Designing a minibinder against TsaE

A phenylalanine sits in a loop of the bacterial protein TsaE, just ahead of a beta strand and near an acidic stretch of helix. This is the site for an 83-residue minibinder. TsaE helps make threonylcarbamoyladenosine, a tRNA modification. Every structure and outcome here is computed, with nothing measured at the bench.

The target: MRGPGSPGREGGEEGQGVRGLGPRDVVPECRRGGEAVILSEGDLILWGERIGGEVERPVFLGLRGQLGAGKSVLARAIARGAGVEGTMPSPTFNLLFRYEGRDGQEVVHMDLYRLRDPEELWELGWEELGHGPELVLVEWPERAGDHLPEDRWDIHLTLPDPGSAFRRVQVHRSGAPPHLPGFPVQLESS

The starting binder: GSRLSFFVVITVKNPGAPPEIIVEVREIKGEEYEFEGFSDEDLRRFIREIKEAFEEGEFKDAEEAQEFLEEKFEEFEEEIAEE

Co-folded model of the target and the binder:
């Protein structure tokens, strides 16, 4: 039987090896999708930098969530992890940025918030994005409708409460994109 | 709302040194239905003016190039609203 004061041994993660996903454990890669966590902004930035530094190309990352949920913060962190230096504004109007990253690898950043007709994307070479040797970051990817790449990650950011300093982060896999690195293992006050 | 009729591609090379900023304006062929708020002639004029302005401009980084584009688009919207 359990000892005094011990919580139950009922973790959904016992069947998945190490004592489940938590701050004290080695955080496994995101492989299947559905992984979720609550991160401070600092940890979101660390995770983004890890993604940019570690994820294999080609890769397409859709960033979903309401205004203010951290999409641009995450996008910039990912680009910095990929070796993009200097300022990196949030794209506006019908604007696409191409940045030279580490070893000449490109990071493409765009925001589809104002897109009204997804059919216009194919004239920009949209169908070639995510299939070349680049890291593609798209905010508001749902505006692309059926034009999203088959192989991709969608990262959904929400605020747990209005005005929160934290972000709920959930990843969703489509097709067979490269694996994402695991979430940071740190517990820190934000 | 306005229909998307152009895209601007800003390429930033050597962002850690004096960066090279390359700006390309791509006109997207629209369908035949009317754009809300902008005529095709107005958009073609705007695109031509943007291309010319970017040929003459020098930008220190991506933020400055984007701010320039935003300023020009704002001026264009004001011109159309006055017509």
């Amino acid at each position: 039987m359990r000892g005094p004061g011990s919580p139950g041994r009922e973790g959904g993660e016992e069947g998945q090896g190490v004592r489940g996903l938590g701050p004290r454990d080695v955080v496994p890669e995101c492989r299947r999708g559905g992984e979720a966590v609550i991160l401070s902004e600092g940890d979101l930035i660390l995770w983004g930098e890890r993604i940019g530094g570690e994820v294999e190309r080609p890769v397409f990352l859709g960033l979903r969530g309401q205004l203010g949920a951290g999409k641009s913060v995450l996008a910039r962190a990912i680009a910095r992890g990929a070796g993009v230096e200097g300022t990196m504004p949030s794209p506006t109007f019908n604007l696409l940025f191409r940045y030279e990253g580490r070893d000449g690898q490109e990071v493409v950043h765009m925001d589809l918030y104002r897109l009204r007709d997804p059919e216009e994307l194919w004239e920009l070479g949209w169908e070639e994005l995510g299939h070349g040797p680049e890291l593609v970051l798209v905010e508001w990817p749902e505006r692309a409708g059926d034009h999203l790449p088959e192989d991709r990650w969608d990262i959904h950011l929400t605020l747990p409460d209005p005005g929160s300093a934290f972000r709920r982060v959930q990843v969703h896999r489509s097709g067979a994109p490269p694996h994402l690195p695991g979430f940071p293992v740190q517990l820190e006050s934000s | 709302g306005s229909r998307l009729s152009f895209f601007v591609v800003i390429t930033v090379k050597n962002p850690g040194a004096p960066p090279e900023i390359i700006v390309e304006v791509r006109e997207i062929k629209g369908e035949e239905y009317e754009f809300e708020g902008f005529s095709d002639e107005d958009l073609r004029r705007f695109i031509r003016e943007i291309k010319e302005a970017f040929e003459e401009g020098e930008f220190k980084d991506a933020e400055e190039a984007q701010e320039f584009l935003e300023e020009k688009f704002e001026e264009f919207e004001e011109e159309i609203a006055e017509e």

At the start, the binder's first strand pairs with target residues N94 to E100, while its second helix lies against the target's P89 to F93 loop. Each round edits the running best, initially this design.

1. Q: With F6→I and V8→A, does the binder become less sticky toward the target? A: Yes, it is predicted to be less sticky. Both positions lie in the first strand. Beforehand, F6 makes a backbone hydrogen bond to target N94, and V8 pairs with target N94 and L96 while resting against L95. The variant has no reliable pose. Alanine offers less bulk and favors strands less than valine, but either edit could be responsible.

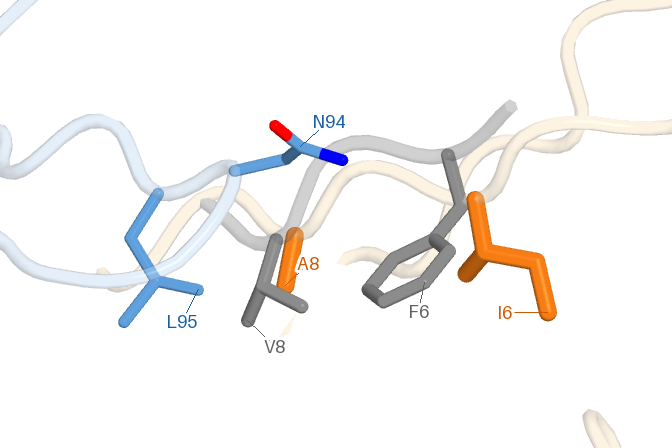
F6→I and V8→A near target N94 and L95, with old side chains gray, new ones orange and target residues blue. Only one of the repeated predictions is pictured each time, with dashes for its possible hydrogen bonds; the text counts only contacts that most of the models share.

2. Q: What would you expect from I10→K? A: Expect much weaker binding. In the first strand, I10 pairs through its backbone with target L96 and R98 and nestles against L95 and F97. With lysine, no convincing complex emerges, probably because a charge is costly on that hydrophobic patch.

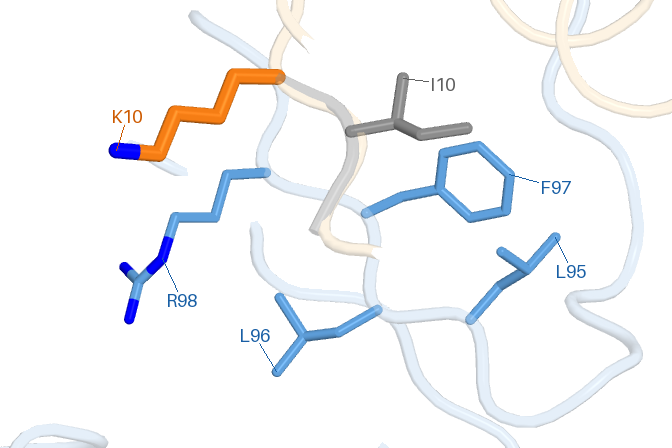
I10→K beside target L95, L96, F97 and R98.

3. Q: Does L4→V impair binding? A: No, predicted binding improves, and this becomes the running best. L4, early in the first strand, touches target N94 and E120, whereas the shorter valine makes no lasting contact. The contacts don't explain the gain.

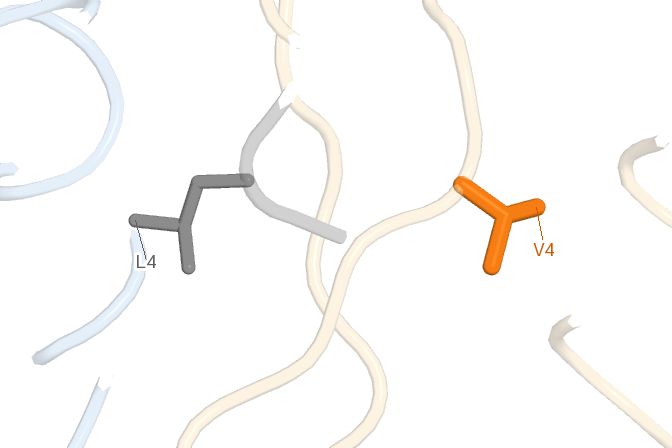
L4→V, with the old binder laid onto the new pose and no target residue close enough to draw.

4. Q: Is the variant with F7→W and G30→S a stronger or weaker binder than the running best? A: Stronger, by prediction, so both edits carry forward. In the first strand, tryptophan keeps phenylalanine's contacts with target N94, L95, M110 and L124 and adds a hydrogen bond to E120. In a binder loop, G30 only grazes target D117 and E120, while serine hydrogen-bonds to both. Binder S5 also gains a bond to target N94. Offering donors to the acidic residues plausibly helps, though neither edit can be credited alone.

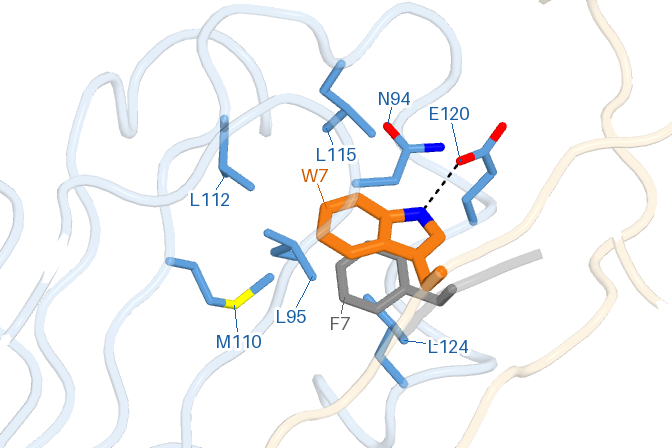
F7→W among target N94, L95, M110, E120 and L124.

5. Q: Suppose I10→K is introduced into this updated binder. What happens? A: Predicted binding weakens sharply again. Isoleucine still lies against target L95 and F97, and lysine again leaves no trustworthy pose. The gains elsewhere apparently cannot offset a charge here.

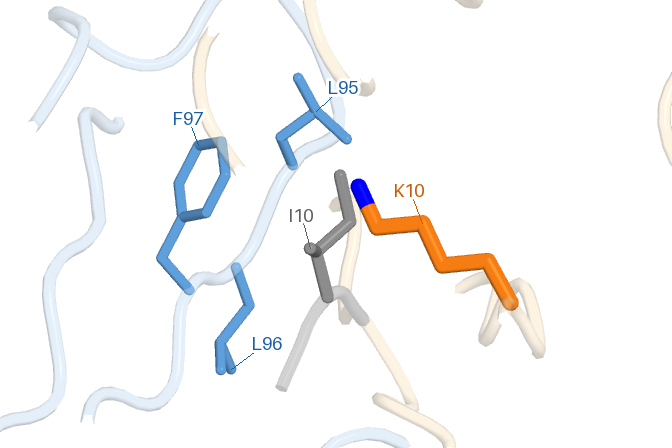
I10→K laid onto the earlier design's pose, near target L95, L96 and F97.

6. Q: Does binding rise after I10→M and S30→Y? A: No, computed binding falls. Methionine preserves the strand pairing and the contacts with target L95 and F97. Tyrosine leans on target D117 and E120, keeping the hydrogen bond to E120 but losing the one to D117. Binder E31 also loses its backbone bond to target D117. A disturbed loop or a more flexible side chain at position 10 could each be the cost.

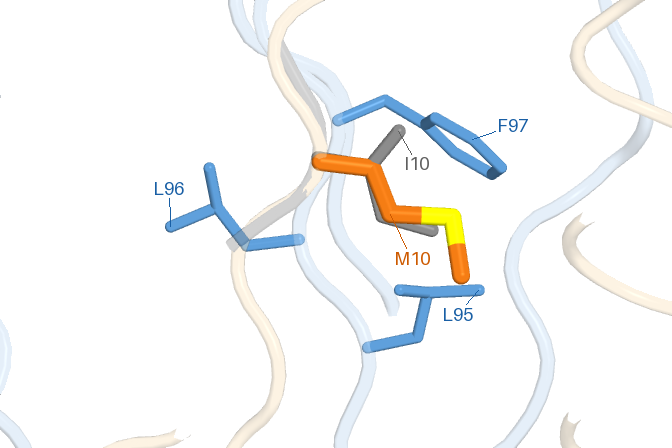
I10→M beside target L95, L96 and F97.

7. Q: With Q66→D, does the binder become less sticky? A: Yes, far less sticky in the prediction. From the second helix, Q66 hydrogen-bonds to the backbone of target S90 and T92 and fits against P89, P91, L95 and F97. The variant has no dependable pose. Aspartate is shorter, charged and lacks the amide donor, so it probably cannot fill that role.

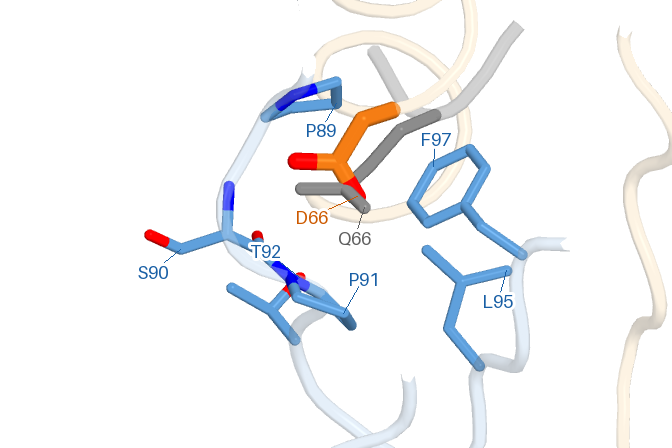
Q66→D near target P89, S90, P91, T92, L95 and F97.

8. Q: What would you expect from F6→Q with Q66→M? A: Expect far weaker binding. In the running best, F6 touches target F93 as well as bonding to N94, and Q66 grips the target loop. The variant's placement is uncertain. Glutamine gives up an aromatic ring, and methionine cannot replace the amide's hydrogen bonds, but this round cannot separate the two effects.

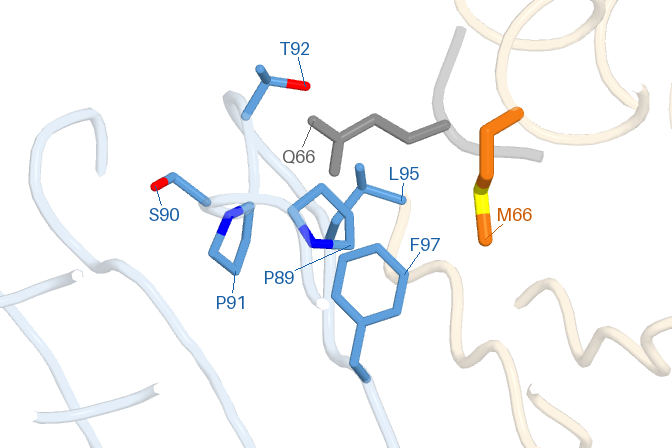
Q66→M laid onto the earlier design's pose, near target P89 to T92, L95 and F97.

9. Q: Does I10→V impair binding? A: No, predicted binding is left about intact, and the running best keeps isoleucine. Valine loses touch with target L95 but retains F97 and the backbone pairing with L96 and R98. A branched, hydrophobic side chain seems to be enough.

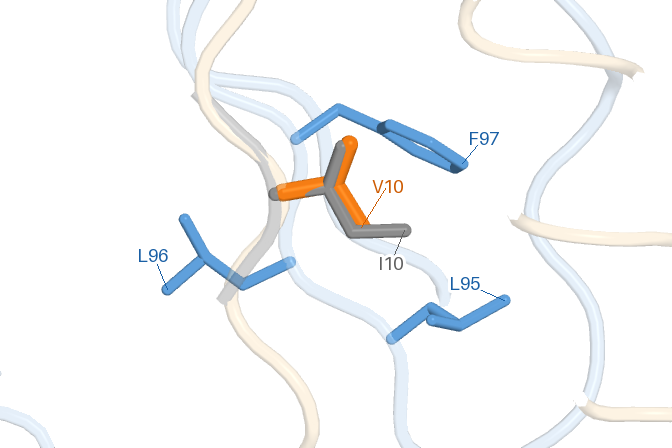
I10→V beside target L95, L96 and F97.

10. Q: Is the K29→E variant stronger or weaker than the running best? A: Neither: it is modelled about on par and is not kept. K29, in the second strand, merely brushes target E123, and glutamate has no persistent contact. So peripheral a position probably feels little of the charge reversal.

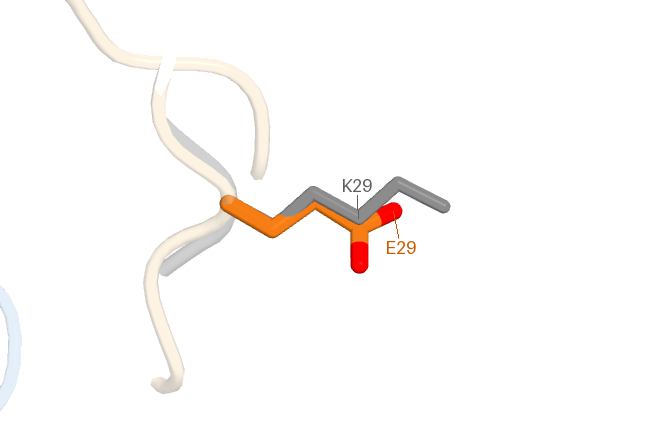
K29→E, with no target residue close enough to draw.

11. Q: Suppose E34→P is introduced. What happens? A: Little change is predicted, and the running best stands. In its loop, E34 rests against target R116 but also sits near the like-charged E120. Proline only skims E120, while binder E32 picks up contact with target R116. The losses and gains may cancel.

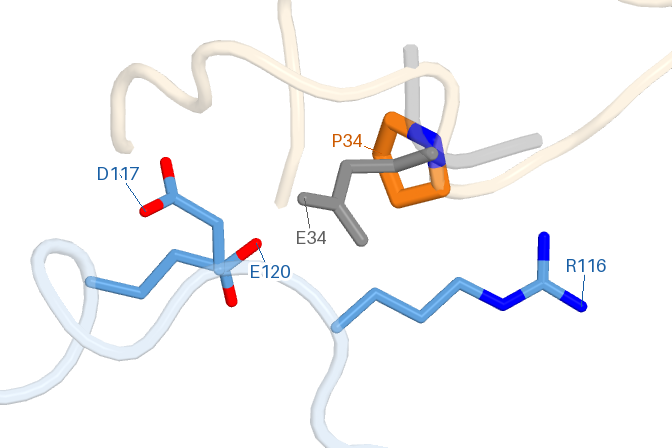
E34→P near target R116, D117 and E120.

12. Q: Does binding rise after V12→R? A: No, computed binding falls steeply. V12, toward the end of the first strand, pairs with target R98 and E100 and sits against Y99. Arginine yields no credible pose. Its long, charged side chain likely fits poorly where a compact valine supports the pairing.

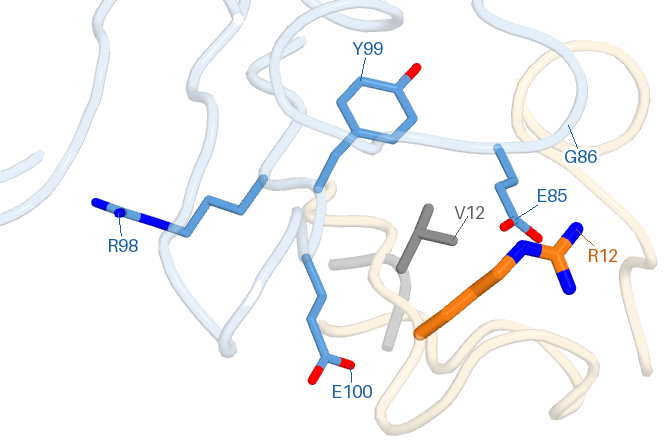
V12→R laid onto the earlier design's pose, near target E85, R98, Y99 and E100.

13. Q: With F73→H, does the binder become less sticky? A: Yes, it is predicted to be less sticky. F73, on the second helix, meets target F93, and so does histidine. However, binder F6 loses contact with target F93, and binder E31 loses its bond to target D117. The more polar ring may be a poorer partner for phenylalanine.

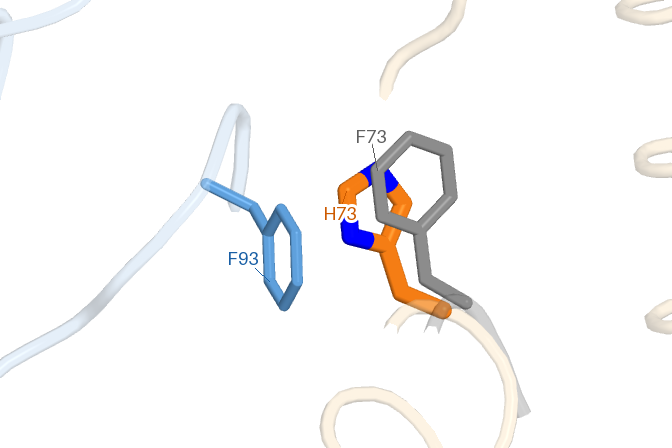
F73→H beside target F93.

14. Q: What would you expect from F73→L? A: Expect roughly unchanged binding, so F73 stays. Leucine also lies against target F93, although binder L69 loses contact with target L95. Together with histidine, this suggests that hydrophobicity matters more here than a ring.

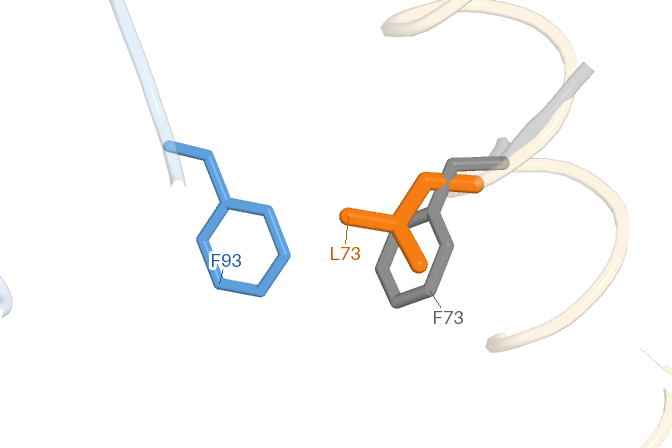
F73→L beside target F93.

15. Q: Does L69→Y impair binding? A: No, predicted binding improves, and the edit is kept. On the second helix, L69 touches target F93 and L95. Tyrosine holds both, reaches T92 and hydrogen-bonds to the backbone of F93. That added grip probably outweighs the lost contacts between binder F6 and target F93, and binder D61 and target T87.

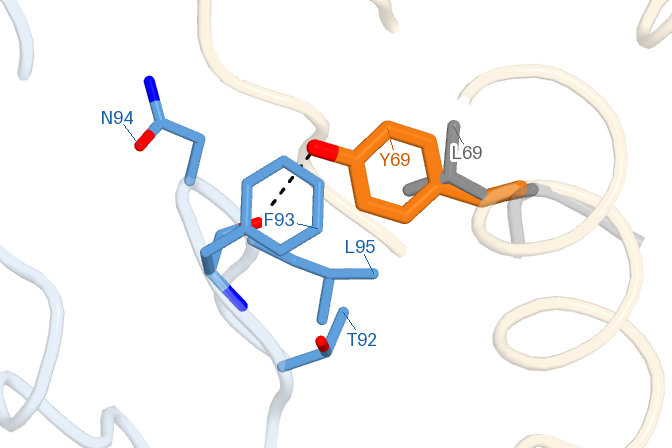
L69→Y among target T92, F93, N94 and L95.

The overall best carries L4→V, F7→W, G30→S and L69→Y. It is predicted to bind far better than the start, with a confidently modelled interface.

Its sequence: GSRVSFWVVITVKNPGAPPEIIVEVREIKSEEYEFEGFSDEDLRRFIREIKEAFEEGEFKDAEEAQEFYEEKFEEFEEEIAEE

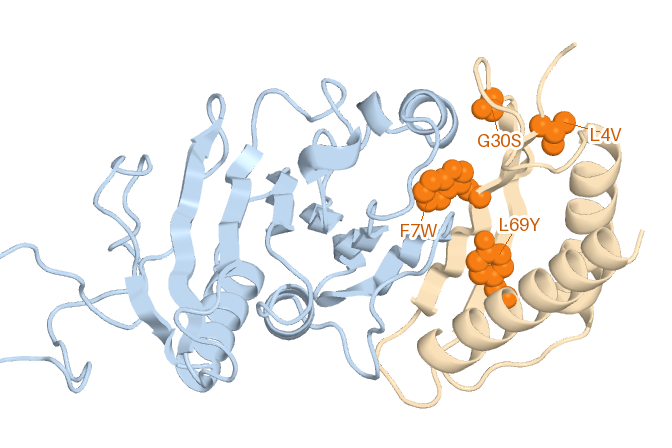
The final complex, with the target pale blue, the binder pale orange and side chains that differ from the start as orange spheres.

So what does TsaE want? The predictions favor a binder strand, positions 6 to 12, paired with target N94 to E100, with isoleucine or valine at 10 and valine at 12. On the binder's helix, they favor glutamine at 66 and tyrosine at 69, both bonding to the target loop's backbone, and phenylalanine or leucine at 73 against target F93. Binder W7 and S30, tested together, supply donors to target E120 and D117. Valine is preferred to leucine at binder position 4, while 29 and 34 tolerate the changes tried.

The predictions argue against lysine at binder position 10, arginine at 12, aspartate at 66 and histidine at 73. Binder F6 and V8 are best left alone, though they were only changed alongside other edits.